Q: The target is a type II toxin-antitoxin system HigB family toxin.

Target sequence: MADETKPKRNHLISRKKFREFVAGHPGTDRDLETFVAWCKIVERADWRNFADVRETFPHADLIGDQVCFNLGGNKYRVLAGIDYRADKPAWVYVEMVLTHKEYDNL

Starting minibinder sequence: PTEFQRAETAAQFAFYRNLRKLFARKGPDPNSPEDIAEMDRIFDEKQDKFFALLAEARRLEAAR

Modelled complex:
């Protein structure tokens, strides 16, 4: 199942966290398209460093060794680890998917 | 957050840091869908095991 519009650049591991999040948060399934869109944007990007991440998502924040993305306006946070590679796709690890409130309570 | 909650958060961050180090060392062939799928499966399996242990720790803390 190759990319239908353009080659994938980053490797995203994995979309399972989004499914688990929806299962544990009644009503958030209405935002599934937002989660899928984020995944597709990530998989189409070619991130060599954090500056590239900020070009793709201007509001992304580097917090320690993780990157925090805002999804659905201010509704959701995704914490991801990113392993930048010189001549290979970056690996993007979806580590936590949280509501804004859950993130603020970390 | 409580002292226990801070420890949980720190443990989760450490878990992911160590898992990323493992995958950086073992890296799948980016041109092998089978390698990529296996690494996805291993990542998910290790997460499930870690969070099962964390749930047990939370249960024991609540029983104090």
């Amino acid at each position: 199942m190759a990319d239908e519009t353009k080659p994938k650049r980053n490797h995203l591991i994995s979309r399972k966290k989004f499914r688990e999040f929806v299962a544990g948060h009644p009503g958030t399934d209405r935002d599934l398209e937002t989660f899928v869109a984020w995944c597709k944007i990530v998989e189409r990007a070619d991130w060599r460093n954090f500056a590239d991440v900020r070009e793709t998502f201007p509001h992304a924040d580097l917090i320690g060794d993780q990157v925090c993305f805002n999804l659905g306006g201010n509704k959701y946070r995704v914490l991801a680890g990113i392993d930048y590679r010189a001549d290979k796709p970056a690996w993007v690890y979806v580590e936590m998917v949280l509501t804004h409130k859950e993130y603020d309570n970390l | 957050p409580t002292e226990f909650q801070r420890a949980e958060t720190a443990a989760q961050f450490a878990f992911y840091r160590n898992l990323r180090k493992l995958f950086a060392r073992k890296g799948p062939d980016p041109n092998s869908p089978e390698d990529i799928a296996e690494m996805d499966r291993i990542f998910d399996e290790k997460q499930d095991k870690f969070f099962a242990l964390l749930a047990e720790a939370r249960r024991l803390e609540a029983a104090r």

A: All structures and outcomes here are computed predictions rather than measurements, and real binding may differ.

Q: The first round puts aspartate in place of Gln47, in the binder's second helix. Does that enhance affinity, reduce it or leave it alone?

A: It sharply reduces predicted affinity. Gln47 only grazes the target's Lys17, Val94 and Glu95, and the variant cannot be placed reliably on the target. Such light contacts don't explain so large a loss. The starting design stays.

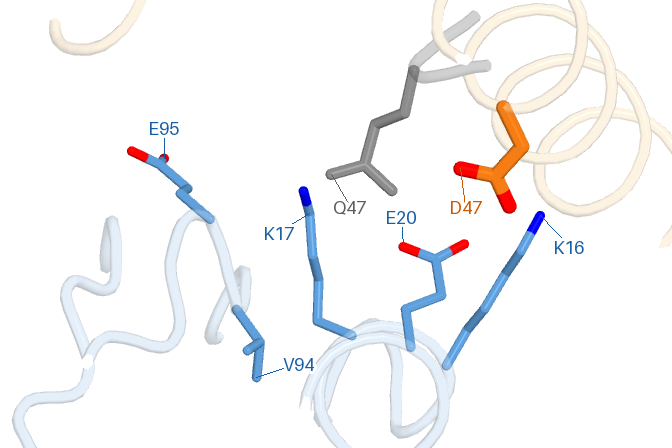
Aspartate (orange) in place of binder Gln47 (gray), overlaid on the earlier pose, with target residues including Lys17, Glu20 and Glu95 in blue. These views use one predicted model apiece and draw its polar contacts as dashes; the text counts only contacts that most of the models share.

Q: What's the verdict on arginine in place of Asp48, next along that helix?

A: Unfavorable: binding is predicted to weaken, so it is dropped. Asp48 forms a salt bridge with the target's Lys16, though it also lies near the target's negative Glu20. Arginine leaves the binding position uncertain, and reversing the charge probably costs that bridge.

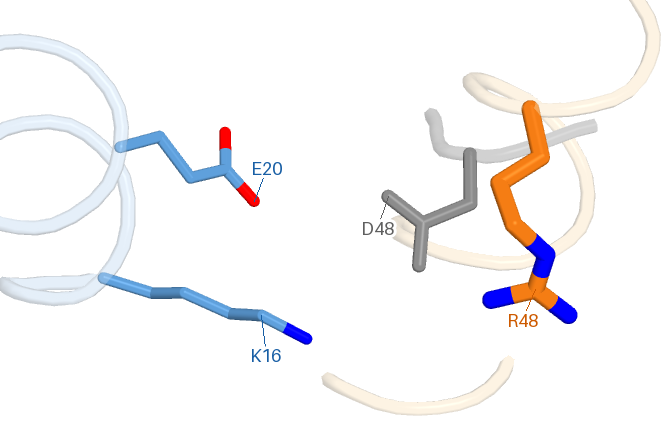
Arginine in place of binder Asp48, with target Lys16 and Glu20.

Q: What does lysine in place of Tyr16, in the binder's first helix, do to the strength of the complex?

A: It greatly weakens the modelled complex, so tyrosine stays. Tyr16 rests against the target's Glu95 and hydrogen-bonds to its backbone. No dependable arrangement emerges with lysine, whose flexible chain may be a poor substitute for a rigid ring tipped with a hydroxyl.

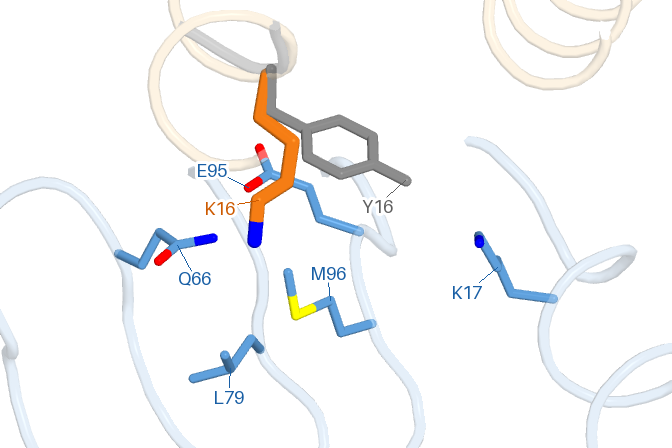
Lysine in place of binder Tyr16, overlaid on the earlier pose, with target Lys17, Glu95 and Met96.

Q: How would you classify a binder with leucine in place of Phe13 in the first helix, phenylalanine in place of Gly27 in the loop, and asparagine in place of Asp44 in the second helix?

A: Affinity-reducing, by prediction, and it is set aside. Phe13 lies against the target's Gln66, Leu79 and Met96, and Gly27 skims the target's Trp91. Asp44 hydrogen-bonds to the target's Ser14 and touches its Lys16. The variant's placement is uncertain, and no single mutation can be blamed.

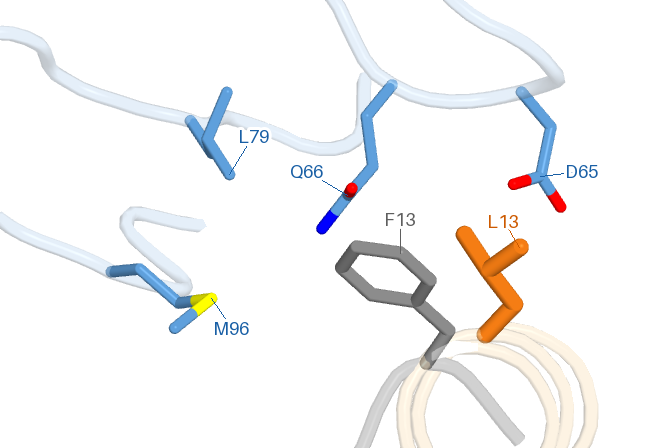
Leucine in place of binder Phe13, with target Gln66, Leu79 and Met96.

Q: What's the verdict on tyrosine in place of Arg20, in the binder's first helix?

A: Very unfavorable, with much weaker binding expected. Arg20 makes salt bridges to the target's Asp65 and Glu95 while lying against its Gly81 and Tyr93. The variant has no trustworthy fit, plausibly because neutral tyrosine cannot balance those acids. Arginine stays.

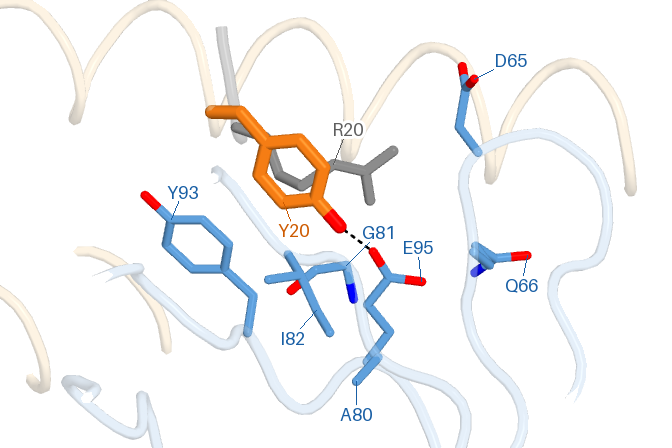
Tyrosine in place of binder Arg20, with target Asp65, Tyr93 and Glu95.

Q: What does leucine in place of the binder's loop residue Pro28 do to the complex?

A: It weakens predicted binding severely and is discarded. Pro28 only brushes the target's Trp91, and the variant's contacts are uncertain, so contacts explain little. Proline's constrained backbone may help shape the loop.

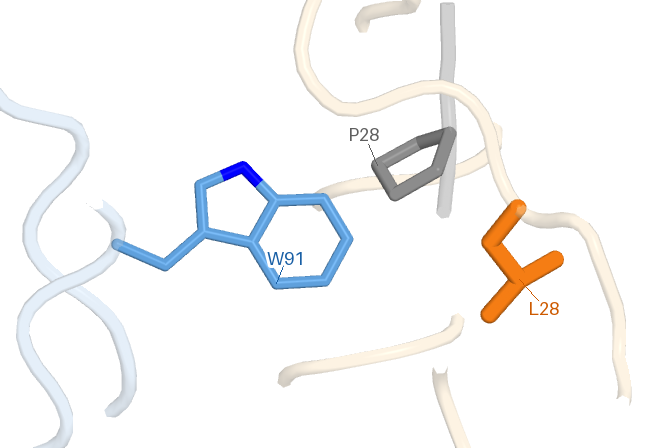
Leucine in place of binder Pro28, with target Trp91.

Q: Is glutamate in place of the binder's Tyr16 enhancing, reducing or neutral?

A: It strongly reduces computed affinity, so the starting design stands. There is no reliable bound structure to inspect, but glutamate removes the ring that lies on the target's Glu95 and could bring a repelling charge beside it.

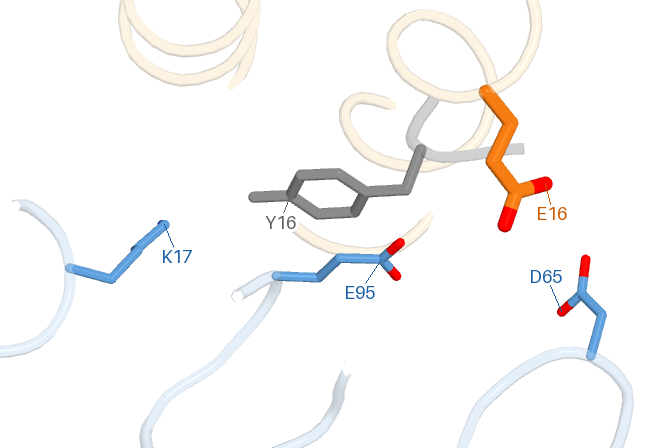
Glutamate in place of binder Tyr16, overlaid on the earlier pose, with target Lys17, Asp65 and Glu95.

Q: And the verdict on phenylalanine in place of the binder's Arg20?

A: Unfavorable: predicted binding is far weaker, and arginine stays. As with tyrosine, the binder's placement is unresolved. Both results suggest that aromatic bulk cannot replace a positive charge reaching the target's Asp65 and Glu95.

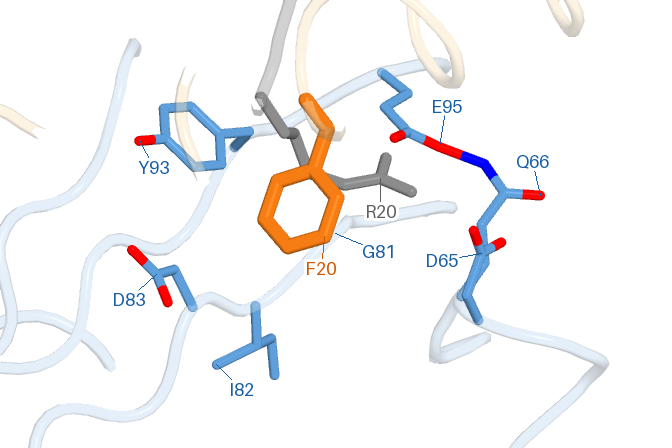
Phenylalanine in place of binder Arg20, with target Asp65, Tyr93 and Glu95.

Q: How does lysine in place of Arg17, in the binder's first helix, affect the complex's strength?

A: Nothing notable is predicted, so it isn't adopted. Arginine's salt bridge to the target's Asp65 fades to a glancing contact with lysine, while binder Pro30 gains contact with target Lys88. That bridge may be dispensable, at least while the positive charge remains.

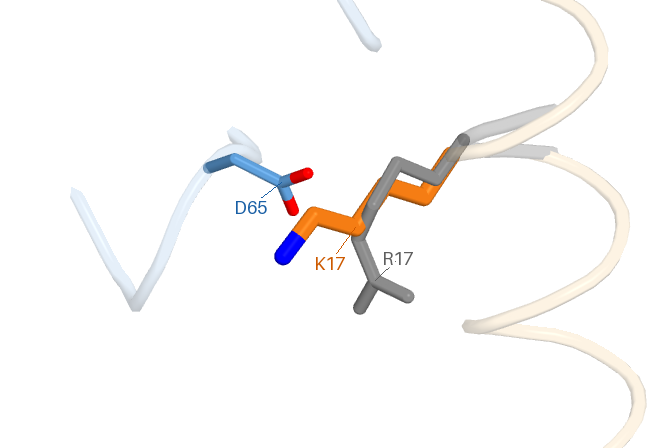
Lysine in place of binder Arg17, with target Asp65.

Q: This round gives the binder phenylalanine in place of Gly27, asparagine in place of Asp44 and aspartate in place of Gln47. How do you classify it?

A: Strongly affinity-enhancing in the prediction, and it becomes the best design so far. Asp47 forms a salt bridge with the target's Lys17, which glutamine hardly reached, despite the target's Glu20 nearby. Asn44 keeps the contacts with target Ser14 and Lys16, and Phe27 just skims target Arg85.

Elsewhere, binder Asp29 pairs with target Lys88, and binder Pro30 and Ile36 meet target Arg85 and Trp91 respectively, while binder Gln12 leaves target Met96. Asp47 alone fares badly, so context matters. Perhaps removing the charge at 44 makes another acid tolerable nearby, but no variant isolates that effect.

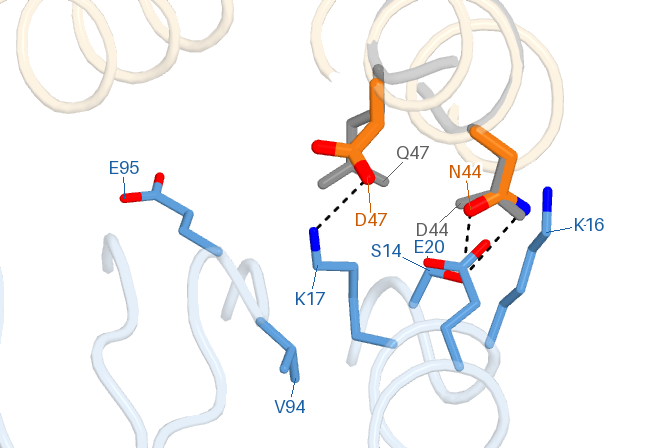
Asparagine in place of binder Asp44 and aspartate in place of Gln47, with target Ser14, Lys16, Lys17 and Glu20.

Q: On that design, what's the verdict on tryptophan in place of Phe23, in the first helix?

A: Unfavorable: much weaker binding is expected, and it is rejected. Phe23 sits against the target's Tyr93. With tryptophan there is no convincing bound arrangement, possibly because the double ring is too large for the space.

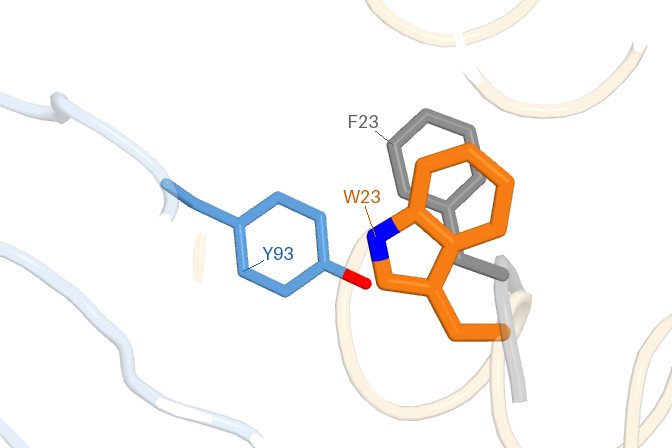
Tryptophan in place of binder Phe23, with target Tyr93.

Q: What does leucine in place of the binder's Tyr16 do to the complex?

A: It weakens predicted binding, so tyrosine stays. Tyr16 now hydrogen-bonds to the target's Lys17 as well as its Glu95 backbone. Leucine touches target Tyr93 and Glu95 but makes neither bond, a likely reason for the decline. Among other shifts, binder Arg20 trades target Asp65 for Asp83, and binder Asn44 loses its bond to target Ser14.

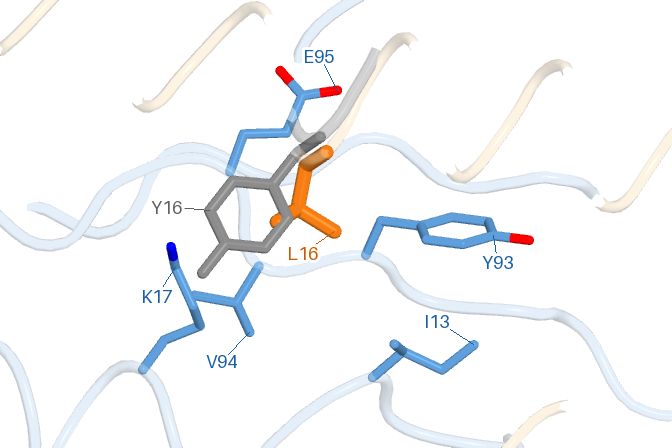
Leucine in place of binder Tyr16, with the old binder overlaid on the new pose beside target Lys17, Tyr93 and Glu95.

Q: How would you classify tyrosine in place of Phe27, in the binder's loop?

A: Neutral for predicted affinity, so phenylalanine remains. Phe27 has only marginal contact with the target's Arg85, and tyrosine finds no consistent partner. The added hydroxyl seems to have nothing to engage.

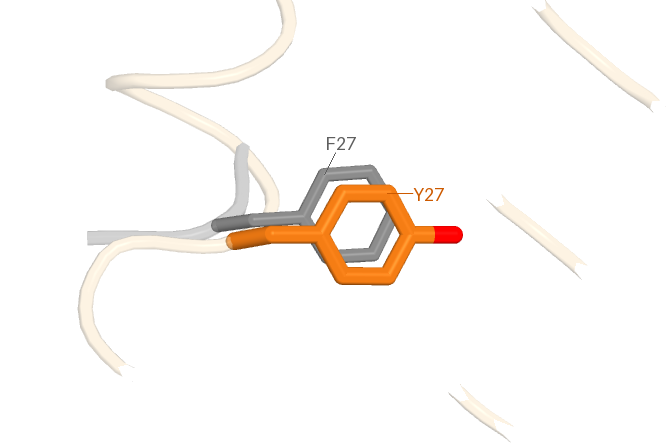
Tyrosine in place of binder Phe27, with no target residue near enough to show.

Q: What's the verdict on glycine in place of Pro30, in the same loop?

A: Very favorable: predicted binding is much stronger, making this the best design so far. Proline rests against the target's Arg85 and Trp91, whereas glycine hydrogen-bonds to both through its backbone. Binder Asp29 adds a backbone bond to that arginine, and binder Phe27 meets the tryptophan as binder Ile36 leaves it. Glycine has the backbone NH that proline lacks, and its flexibility probably lets the loop settle into bonding position.

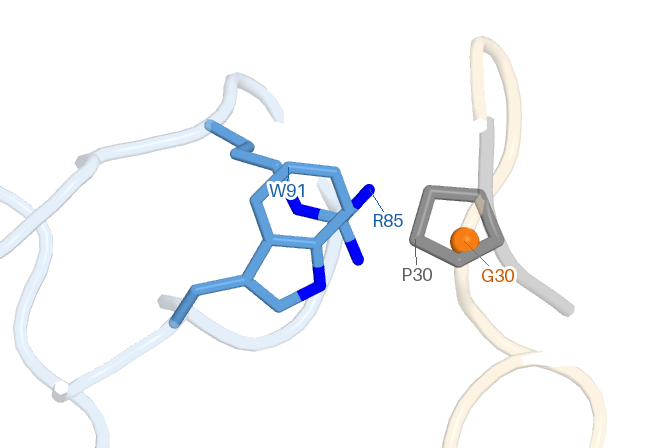
Glycine in place of binder Pro30, with target Arg85 and Trp91.

Q: What does leucine in place of the binder's Phe23 do to the complex's strength?

A: It strengthens the modelled complex and is carried forward. Leucine keeps the contact with target Tyr93. Binder Asp40 gains contact with target Ile13, and binder Phe43 shifts from target Lys17 to Glu95, while binder Phe27 and Asp47 lose their packing against target Trp91 and Lys17 respectively. The smaller side chain may let the helices seat better.

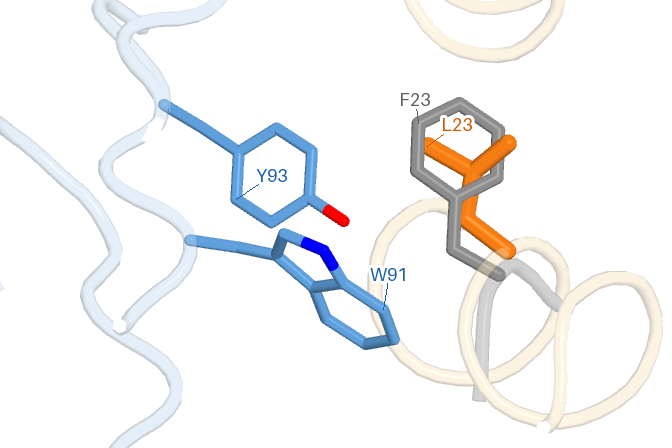
Leucine in place of binder Phe23, with target Trp91 and Tyr93.

Q: Is tryptophan in place of Phe51, in the binder's second helix, enhancing, reducing or neutral?

A: Neutral, as computed, and it isn't kept. Either ring merely grazes the target's Lys17, suggesting a peripheral position. Added packing of binder Tyr16 against target Met96, and binder Asp47 against target Lys17, brings no clear benefit.

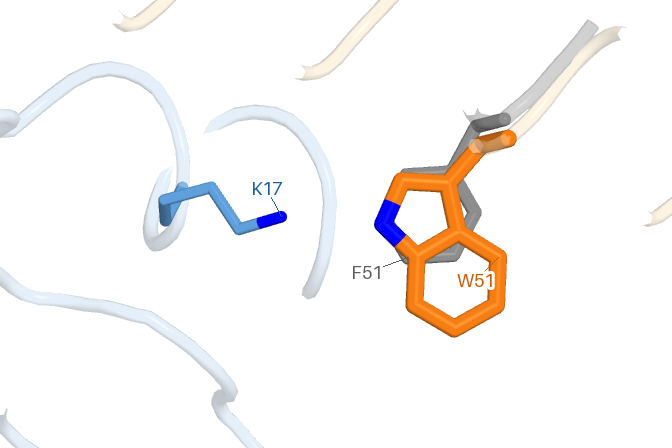
Tryptophan in place of binder Phe51, with target Lys17.

Q: What's the verdict on isoleucine in place of Ala24, in the binder's first helix?

A: Unfavorable: weaker binding is predicted, so alanine stays. Both side chains touch the target's Trp91, but isoleucine also presses on its Asp83. Binder Phe13 and Asn31 gain contacts with target Leu79 and Lys88 respectively, while binder Phe43 loses target Ser14. Crowding a charged group with a greasy side chain may outweigh the gains.

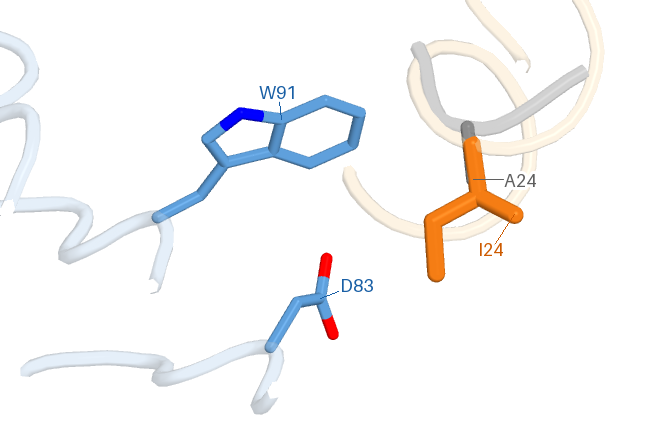
Isoleucine in place of binder Ala24, with target Asp83 and Trp91.

Q: What does threonine in place of the binder's loop residue Asn31 do to the complex?

A: Its predicted strength hardly changes, and asparagine is retained. Asn31 hydrogen-bonds to the target's His11 and touches its Pro89, whereas threonine leans on its Lys88. The exchange appears roughly even.

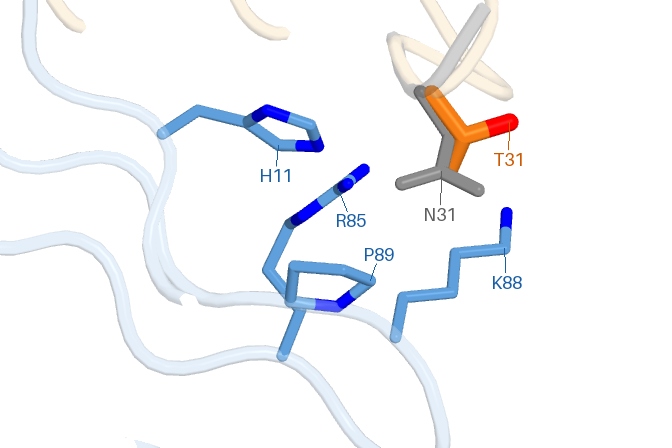
Threonine in place of binder Asn31, with target His11, Lys88 and Pro89.

Q: How do you classify a binder with glutamine in place of Phe13, tyrosine in place of Leu23 and aspartate in place of Asn31?

A: Strongly affinity-reducing, by prediction, so none is kept. Gln13 hydrogen-bonds to target Gln66 but gives up phenylalanine's packing there and on target Met96. Tyr23 touches target Ile13 as well as Tyr93. Asp31 swaps the target's His11 and Pro89 for salt bridges with its Arg85 and Lys88.

Among other changes, binder Gly30 loses its backbone bonds to target Arg85 and Trp91. Those losses may outweigh the new charge pairs, though the mutations' effects can't be separated.

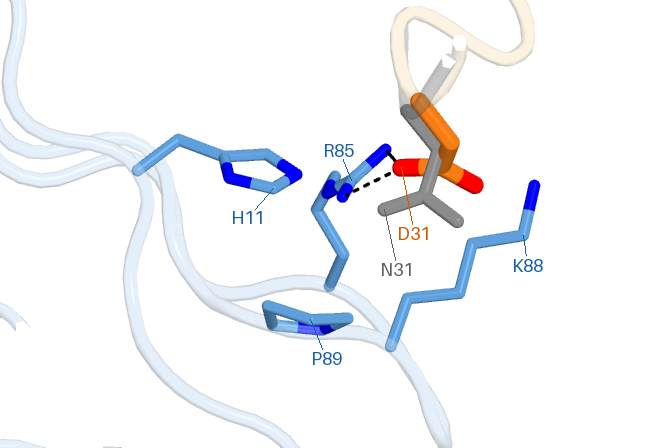
Aspartate in place of binder Asn31, with target His11, Arg85, Lys88 and Pro89.

Q: Which design comes out best overall?

A: The one with leucine in place of Phe23, phenylalanine in place of Gly27, glycine in place of Pro30, asparagine in place of Asp44 and aspartate in place of Gln47. It is predicted to bind far better than the start, with a confidently modelled interface.

Its sequence: PTEFQRAETAAQFAFYRNLRKLLARKFPDGNSPEDIAEMDRIFNEKDDKFFALLAEARRLEAAR

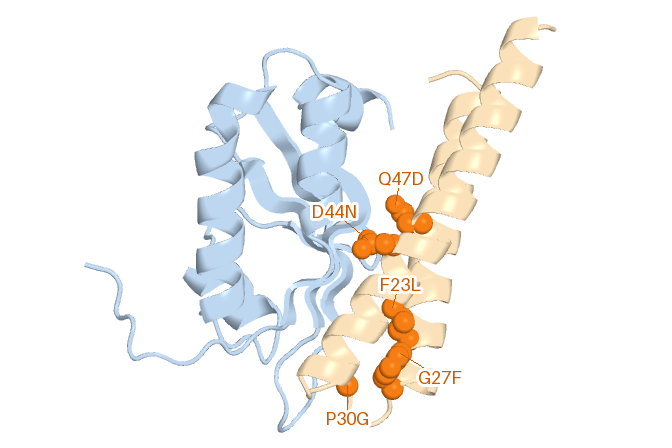
The whole final complex, with the target pale blue, the binder pale orange and side chains that differ from the start as orange spheres.

Q: So what does this target want from a binder?

A: On the binder's first helix, the predictions favor Arg20 reaching the target's Asp65 and Glu95, and Tyr16 offering a ring and hydrogen bonds at the target's Glu95 and Lys17. Binder Phe13 covers target Gln66 and Met96, though it is never changed alone. Modest hydrophobic side chains, Leu23 and Ala24, suit the target's Tyr93 and Trp91.

In the binder's loop, they favor keeping Pro28 and having glycine at 30, whose backbone bonds to target Arg85 and Trp91. On the second helix, they favor neutral, polar Asn44 at target Ser14 together with the acids Asp47 and Asp48 facing target Lys17 and Lys16. Asn44 and Asp47 are supported only as a set with Phe27.

The predictions argue against aromatics at binder position 20, charged residues or leucine at 16, extra bulk at 23 or 24, arginine at 48, and aspartate at 47 on its own.